# Mutating a minibinder against RaiA

The binder covers a surface of RaiA, a bacterial ribosome-associated translation inhibitor, formed by a helix rich in basic residues and by neighboring segments with exposed hydrophobic side chains. The 75-residue minibinder lays a five-stranded sheet across both regions.

Target sequence: MNITLSYKDVEHREPVEREIARHKTKLSRLLKRYAPDLVQVHGAFEKHPRRAQYEFSLNLSLPTGTLHANAQGPDLRTSVKEAFAELVRQLHKHQGKLRREHEWKRKRSRRAAGD

Starting binder: DKEIRKAVLKKFKKILKKEKDVKSYEFYGSERGKSSDGKDFYLFFAVEYLKSGKKKFYLFLYYNGKVSLVLEFED

Predicted structure:
């Protein structure tokens, strides 16, 4: 699993990276069936000085599709934790979507069926 | 493409041999994609029909010469 990070209006990046690492292991476990180099994660962290808010976004690219999660909170921990929680929820929804798409593809690709 | 399909089908047939109540199966459909560094991967879809009347669905990934089972579910 490859993870990249971008930052806006953040002076100290290490606390953000430490918090993200706390959630990375759980996400990696949920995605272990994919080849690691086909799992791309981009995180974008922004401090909103006027609103005293922190925003964290996650984009997850899989061979089966892309997922997006976003959260804002009053502190670094809250925004990161909630963004990861939403991403996990989106991953579960993605599995349901794949089940429905599998049936549609079966109908269209009948020449490959039945060998 | 034919060799890739053959490798994935071989993996699927190994799974079917371990199943007690297989009635029939369909092996169909591929989608091609690229990794971030431009390497090809392939997704293959298959369904197993059980004697009970239930179905099992499989999604396989072919990447870097390896076949892996990404998703399976029963309906």
């Amino acid at each position: 699993m490859n993870i990249t990070l971008s930052y806006k209006d953040v002076e100290h990046r290490e606390p953000v990276e430490r918090e993200i690492a706390r959630h990375k292991t759980k996400l990696s476990r949920l995605l272990k069936r994919y080849a690691p180099d086909l799992v791309q994660v981009h995180g974008a962290f922004e401090k909103h000085p006027r609103r005293a808010q922190y925003e964290f976004s996650l984009n997850l690219s899989l061979p089966t599709g892309t997922l997006h999660a976003n959260a804002q909170g009053p502190d670094l921990r809250t925004s990161v934790k909630e963004a990861f929680a939403e991403l996990v929820r989106q991953l579960h929804k993605h599995q349901g979507k794949l089940r429905r798409e599998h049936e549609w593809k079966r109908k269209r690709s009948r020449r490959a069926a039945g060998d | 493409d034919k060799e890739i399909r053959k490798a994935v089908l071989k993996k699927f047939k190994k799974i079917l041999k371990k199943e007690k109540d297989v009635k029939s199966y369909e092996f169909y459909g591929s989608e091609r994609g690229k990794s971030s560094d431009g390497k090809d991967f392939y997704l293959f879809f298959a369904v197993e029909y059980l004697k009970s009347g239930k179905k099992k669905f499989y999604l396989f990934l072919y990447y870097n010469g390896k076949v892996s089972l990404v998703l399976e579910f029963e309906d």

All structures and binding effects here are computed predictions, not experimental findings.

At the start, binder Tyr28, Phe45, Phe57 and Phe73 surround target His102 on the helix, while binder Phe41, Leu61 and Tyr63 gather around target Leu38. Each variant mutates the incumbent, the best binder so far, and is compared with it.

## Glu26 to Leu, Phe27 to Trp, Tyr28 to Trp, Leu61 to Met

Predicted affinity with these four mutations is compromised, and the incumbent stays. The variant cannot be placed reliably, so its contacts are unknown. Binder Tyr28 normally hydrogen-bonds to target His102, and binder Leu61 rests against target Leu38. Disturbing either could matter, but the effects cannot be separated.

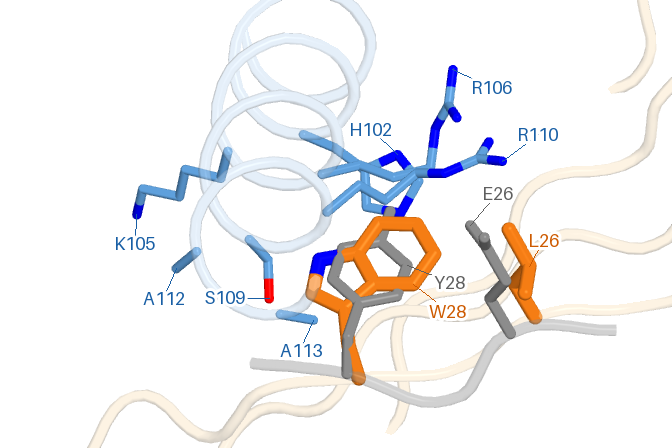
Tyr28 to Trp and Glu26 to Leu, with old side chains gray, new ones orange, and target residues including His102, Lys105 and Arg106 blue. In every panel, a dashed line is a polar contact in that particular model; the description keeps to bonds found in a majority of the models.

## Tyr49 to Asp, Ser68 to Asp

Given these two aspartates, the variant is expected to roughly equal the incumbent, and it is not kept. Binder Asp49 turns a glancing contact with target Arg106 into a salt bridge, while binder residue 68 still only brushes target Arg33. Losses elsewhere, including a backbone hydrogen bond to target His102, may offset the new charge pair.

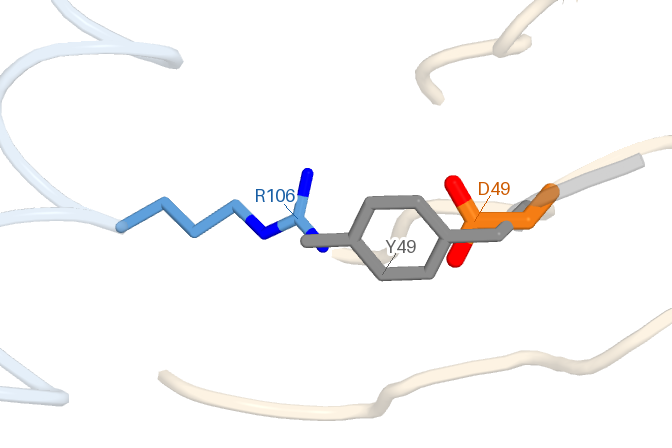
Tyr49 to Asp beside target Arg106.

## Leu71 to Phe, Glu72 to Asp

For this double variant, the modelled strength of binding grows, and both mutations carry forward. Binder Leu71 touches only target Leu98, whereas the broader phenylalanine also reaches target Gln95 and Arg99. Binder Asp72 forms a salt bridge with target Arg33, which the glutamate hardly meets. The gain could come from packing, charge pairing or both.

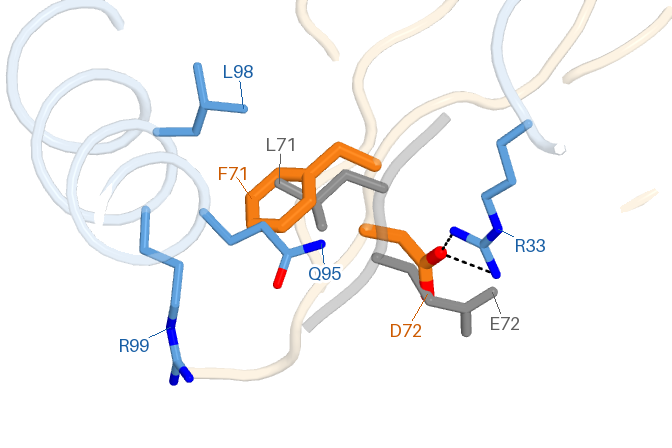
Leu71 to Phe and Glu72 to Asp with target Arg33, Gln95, Leu98 and Arg99.

## Tyr28 to Leu, Tyr58 to Asn

The prediction places this pair far below the incumbent, which stands. Binder Leu28 still touches target His102 and Arg106, but lacks the tyrosine's hydrogen bonds and its contact with target Lys105. Binder residue 58 also loses its backbone hydrogen bond to target His102. Together the mutations probably loosen the hold on the helix.

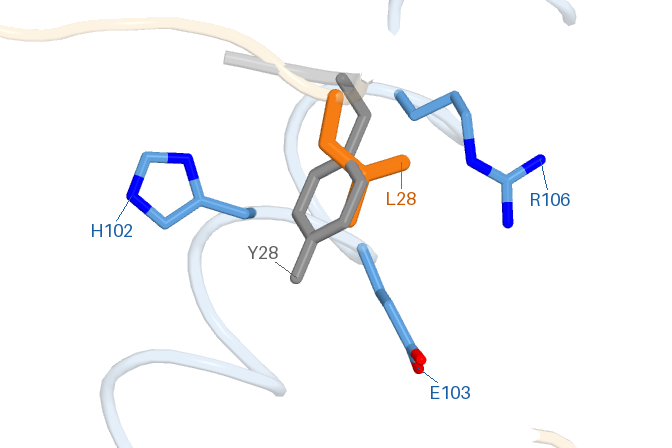
Tyr28 to Leu near target His102, Glu103 and Arg106, with the old binder laid onto the new pose.

## Phe57 to Tyr, Leu59 to Val, Tyr63 to Phe, Phe73 to Tyr

For these four mutations, the model expects binding to fall sharply, and none is kept. No dependable bound arrangement emerges. In the incumbent, binder Phe57 and Phe73 meet target His102, and binder Tyr63 covers target Ala35, Asp37 and Leu38. Even conservative changes may add up when they affect both regions.

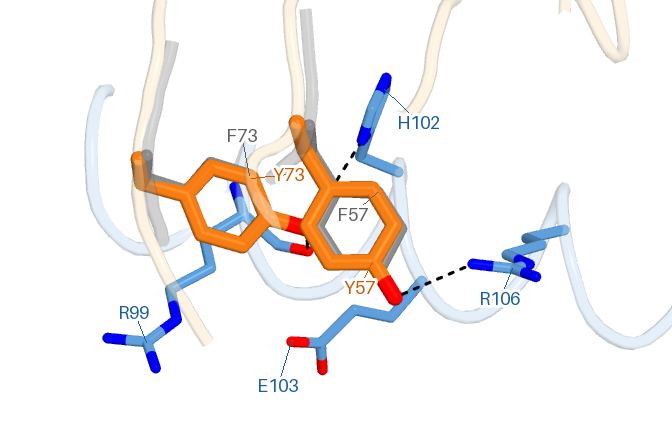
Phe73 to Tyr and Phe57 to Tyr with target Arg99, His102, Glu103 and Arg106.

## Phe45 to Trp

Predicted affinity with Phe45 to Trp is improved, making this variant the incumbent. The tryptophan retains the phenylalanine's contacts with target His102 and Lys105 and extends to target Leu98. This mutation acts alone, and its larger ring plausibly helps by covering more of the helix.

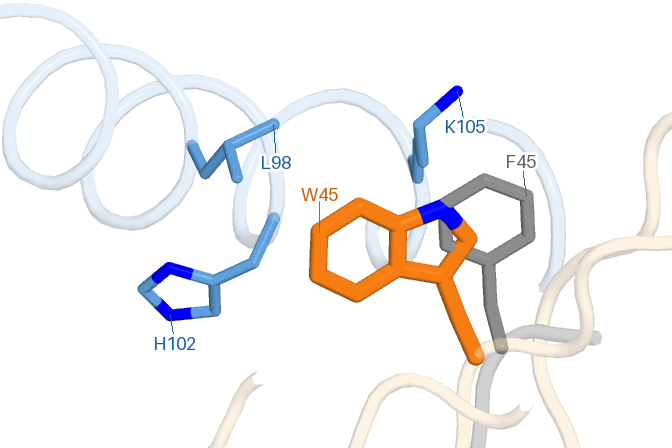
Phe45 to Trp with target Leu98, His102 and Lys105.

## Asp37 to Ser, Lys55 to Trp

Given these two mutations, the variant is expected to fall short of the incumbent and is dropped. Binder loop residue 37 has no lasting target contact in either form. Binder Trp55 removes a positive charge near target Arg106 but only grazes the helix. Packing lost elsewhere, including binder Tyr28 against target Lys105, may outweigh that relief.

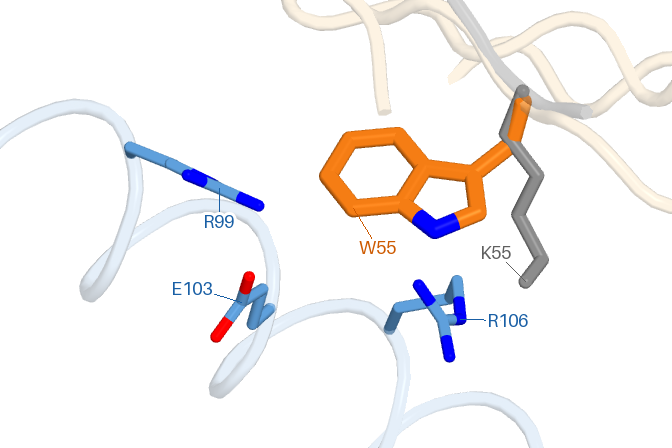
Lys55 to Trp with target Arg99, Glu103 and Arg106.

## Phe57 to Trp, Val70 to Ile, Phe71 to Pro, Phe73 to Tyr

For this variant, the computed strength of binding shrinks, so the incumbent remains. Binder Trp57 adds a hydrogen bond to target Glu103, and binder Ile70 stays against target Tyr34, but the binder shifts. Its residues 71 and 73 leave target Arg99, moving toward target Arg33 and Leu30 respectively. Proline suits strands poorly and may contribute to the rearrangement.

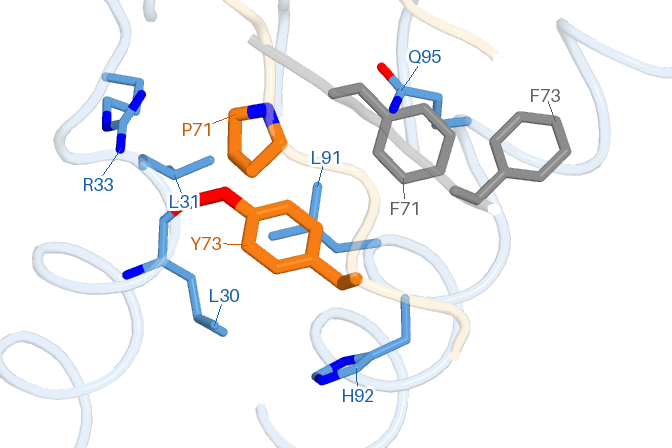
Phe73 to Tyr and Phe71 to Pro near target Leu30, Arg33, Leu91, His92 and Gln95, with the old binder laid onto the new pose.

## Lys55 to Trp, Phe57 to Asn

The prediction puts this pair about level with the incumbent, which is retained. Binder Trp55 lies against target Arg106, replacing a like-charge encounter, and binder Asn57 adds a hydrogen bond to its position's contact with target His102. Binder Tyr28, however, loses packing against target His102 and Lys105, perhaps cancelling the benefit.

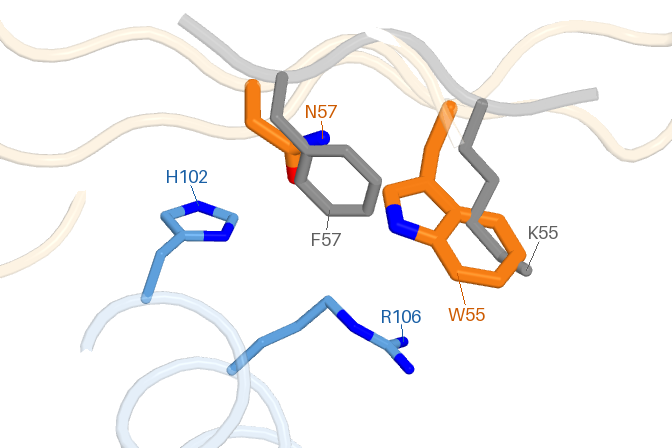
Phe57 to Asn and Lys55 to Trp with target His102 and Arg106.

## Phe44 to Ala, Lys55 to Trp

For these two mutations, the model expects binding to hold about steady, and neither is adopted. Binder residue 44 makes no persistent target contact before or after. Binder Trp55 again meets target Arg106, while binder Trp45 loses target Leu98, suggesting an even trade.

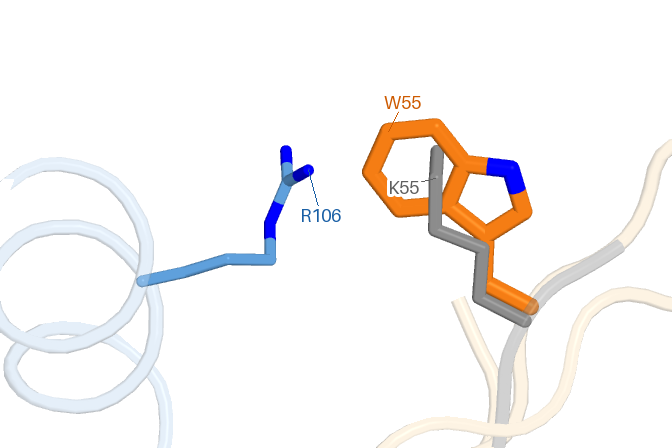
Lys55 to Trp beside target Arg106.

## Lys55 to Trp, Phe57 to Asn, Leu69 to Ile, Asp75 to Asn

Predicted affinity with this set is improved, and all four mutations carry forward. Binder Trp55 again rests on target Arg106, and binder Asn57 hydrogen-bonds to target His102. Binder Ile69 gains a backbone hydrogen bond to target Arg33, which the leucine only skims, while binder residue 75 stays unengaged. Since the first two mutations alone are about neutral, the gain seems to need at least one of the others.

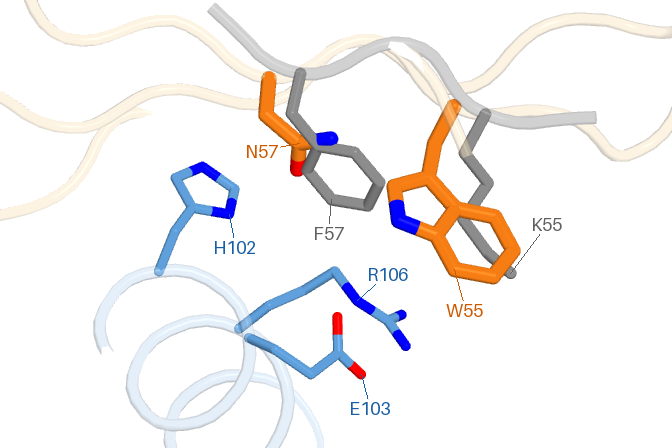
Phe57 to Asn and Lys55 to Trp with target His102, Glu103 and Arg106.

## Tyr49 to Leu, Phe73 to Tyr

Given this pair, the variant is expected to roughly match the incumbent and does not replace it. Binder Leu49 gives up the tyrosine's hydrogen bonds to target Arg106 and Arg110. Binder Tyr73 preserves the ring's packing and adds a hydrogen bond to the backbone of target Arg99. One change may compensate for the other.

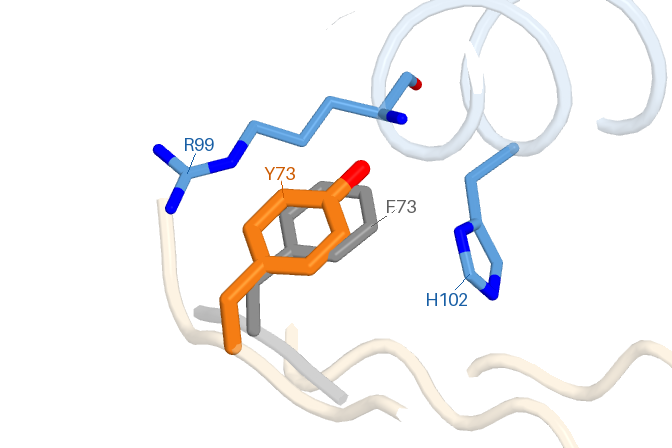
Phe73 to Tyr with target Arg99 and His102.

## Asp37 to Ala, Trp45 to Gln, Tyr63 to Thr, Asp72 to Gln

For this variant, the modelled strength of binding shrinks greatly, and it is discarded. The complex is too uncertain to assign contacts. Binder residue 37 is peripheral, but the other mutations remove the rings that cover target Leu98 and Leu38 and the charge that pairs with target Arg33. Any of these losses could contribute.

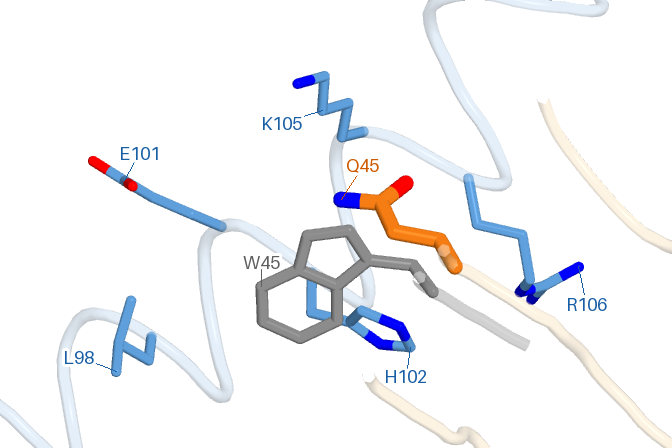
Trp45 to Gln with target Leu98, Glu101, His102, Lys105 and Arg106.

## Gly29 to Glu, Phe44 to Ala

The prediction ranks this pair above the incumbent, and both mutations are kept. Neither binder position, 29 in a loop or 44 in a strand, has a stable target contact before or after. Binder Tyr28 regains packing against target His102 while other contacts disappear, so the interface offers no clear explanation.

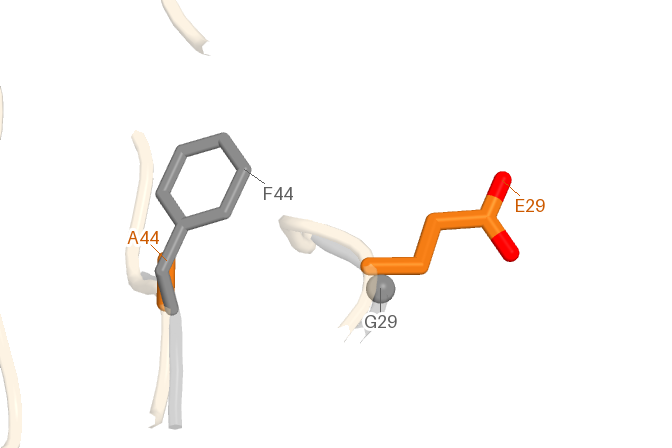
Gly29 to Glu and Phe44 to Ala, with no target residue close enough to draw.

## Phe41 to His, Ile69 to Tyr

For these two mutations, the model expects binding to fall steeply, leaving the incumbent in place. Binder Phe41 sits against target Leu38 and Pro63, whereas the more polar histidine scarcely reaches that proline. Binder Tyr69 loses the backbone hydrogen bond to target Arg33. Both changes plausibly weaken the grip on this region.

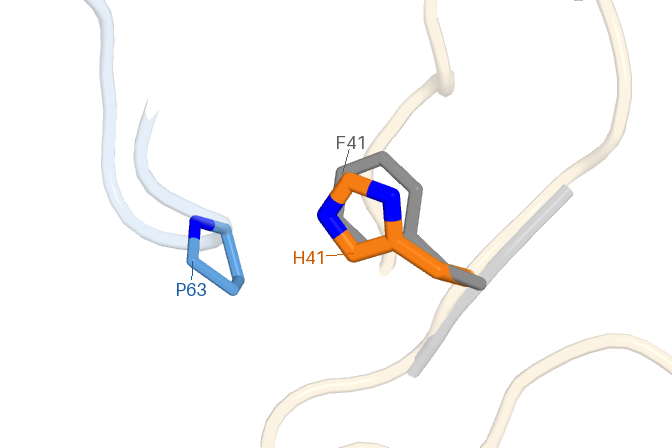
Phe41 to His near target Pro63, with the old binder laid onto the new pose.

## Ser35 to Leu

Predicted affinity with Ser35 to Leu is compromised, so the serine stays. The leucine turns a faint contact with target Leu38 into packing against it and target Gln40, yet binder Ile69 loses its backbone hydrogen bond to target Arg33. The added bulk may disturb the fit elsewhere.

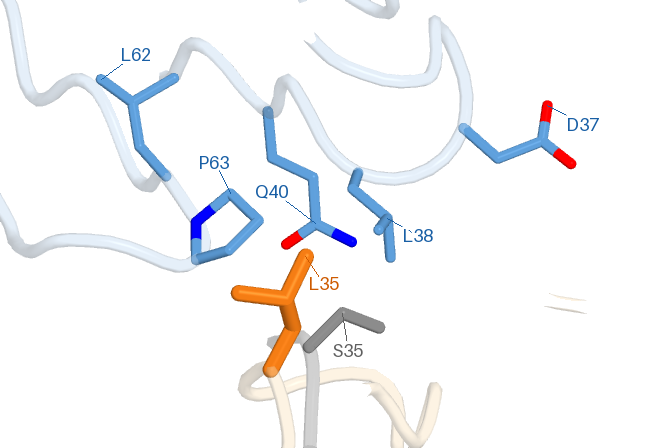
Ser35 to Leu with target Asp37, Leu38, Gln40, Leu62 and Pro63.

## The resulting design

The overall best is the variant that adds Gly29 to Glu and Phe44 to Ala. It also inherits binder Trp45, Trp55, Asn57, Ile69, Phe71, Asp72 and Asn75. Its predicted binding is far better than the starting design's, and its interface is modelled with confidence.

Final binder: DKEIRKAVLKKFKKILKKEKDVKSYEFYESERGKSSDGKDFYLAWAVEYLKSGKWKNYLFLYYNGKVSIVFDFEN

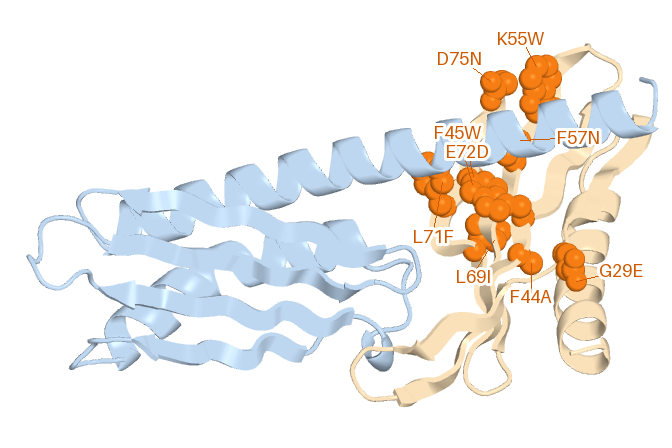
The final complex, with the target pale blue, the binder pale orange, and side chains that differ from the start as orange spheres.

## What RaiA wants from a binder

Along the helix, the predictions favor broad aromatic side chains: binder Trp45 over target Leu98 and His102, binder Tyr28 against target His102 and Arg106, and binder Phe71 and Phe73 around target Arg99. Only the gain from binder Trp45 is isolated by a single mutation. Binder position 57 accepts a small hydrogen-bonding asparagine when paired with Trp55.

Around target Leu38, they favor hydrophobic packing from binder Phe41, Leu61 and Tyr63. At target Arg33, the favored design combines a salt bridge from binder Asp72 with a backbone hydrogen bond from binder Ile69.

The predictions argue against smaller or more polar replacements for the rings at binder positions 28, 41, 45 and 63, and against proline at 71, although that evidence comes from combined mutations. They also disfavor leucine at binder position 35, where extra packing comes with a lost hydrogen bond elsewhere.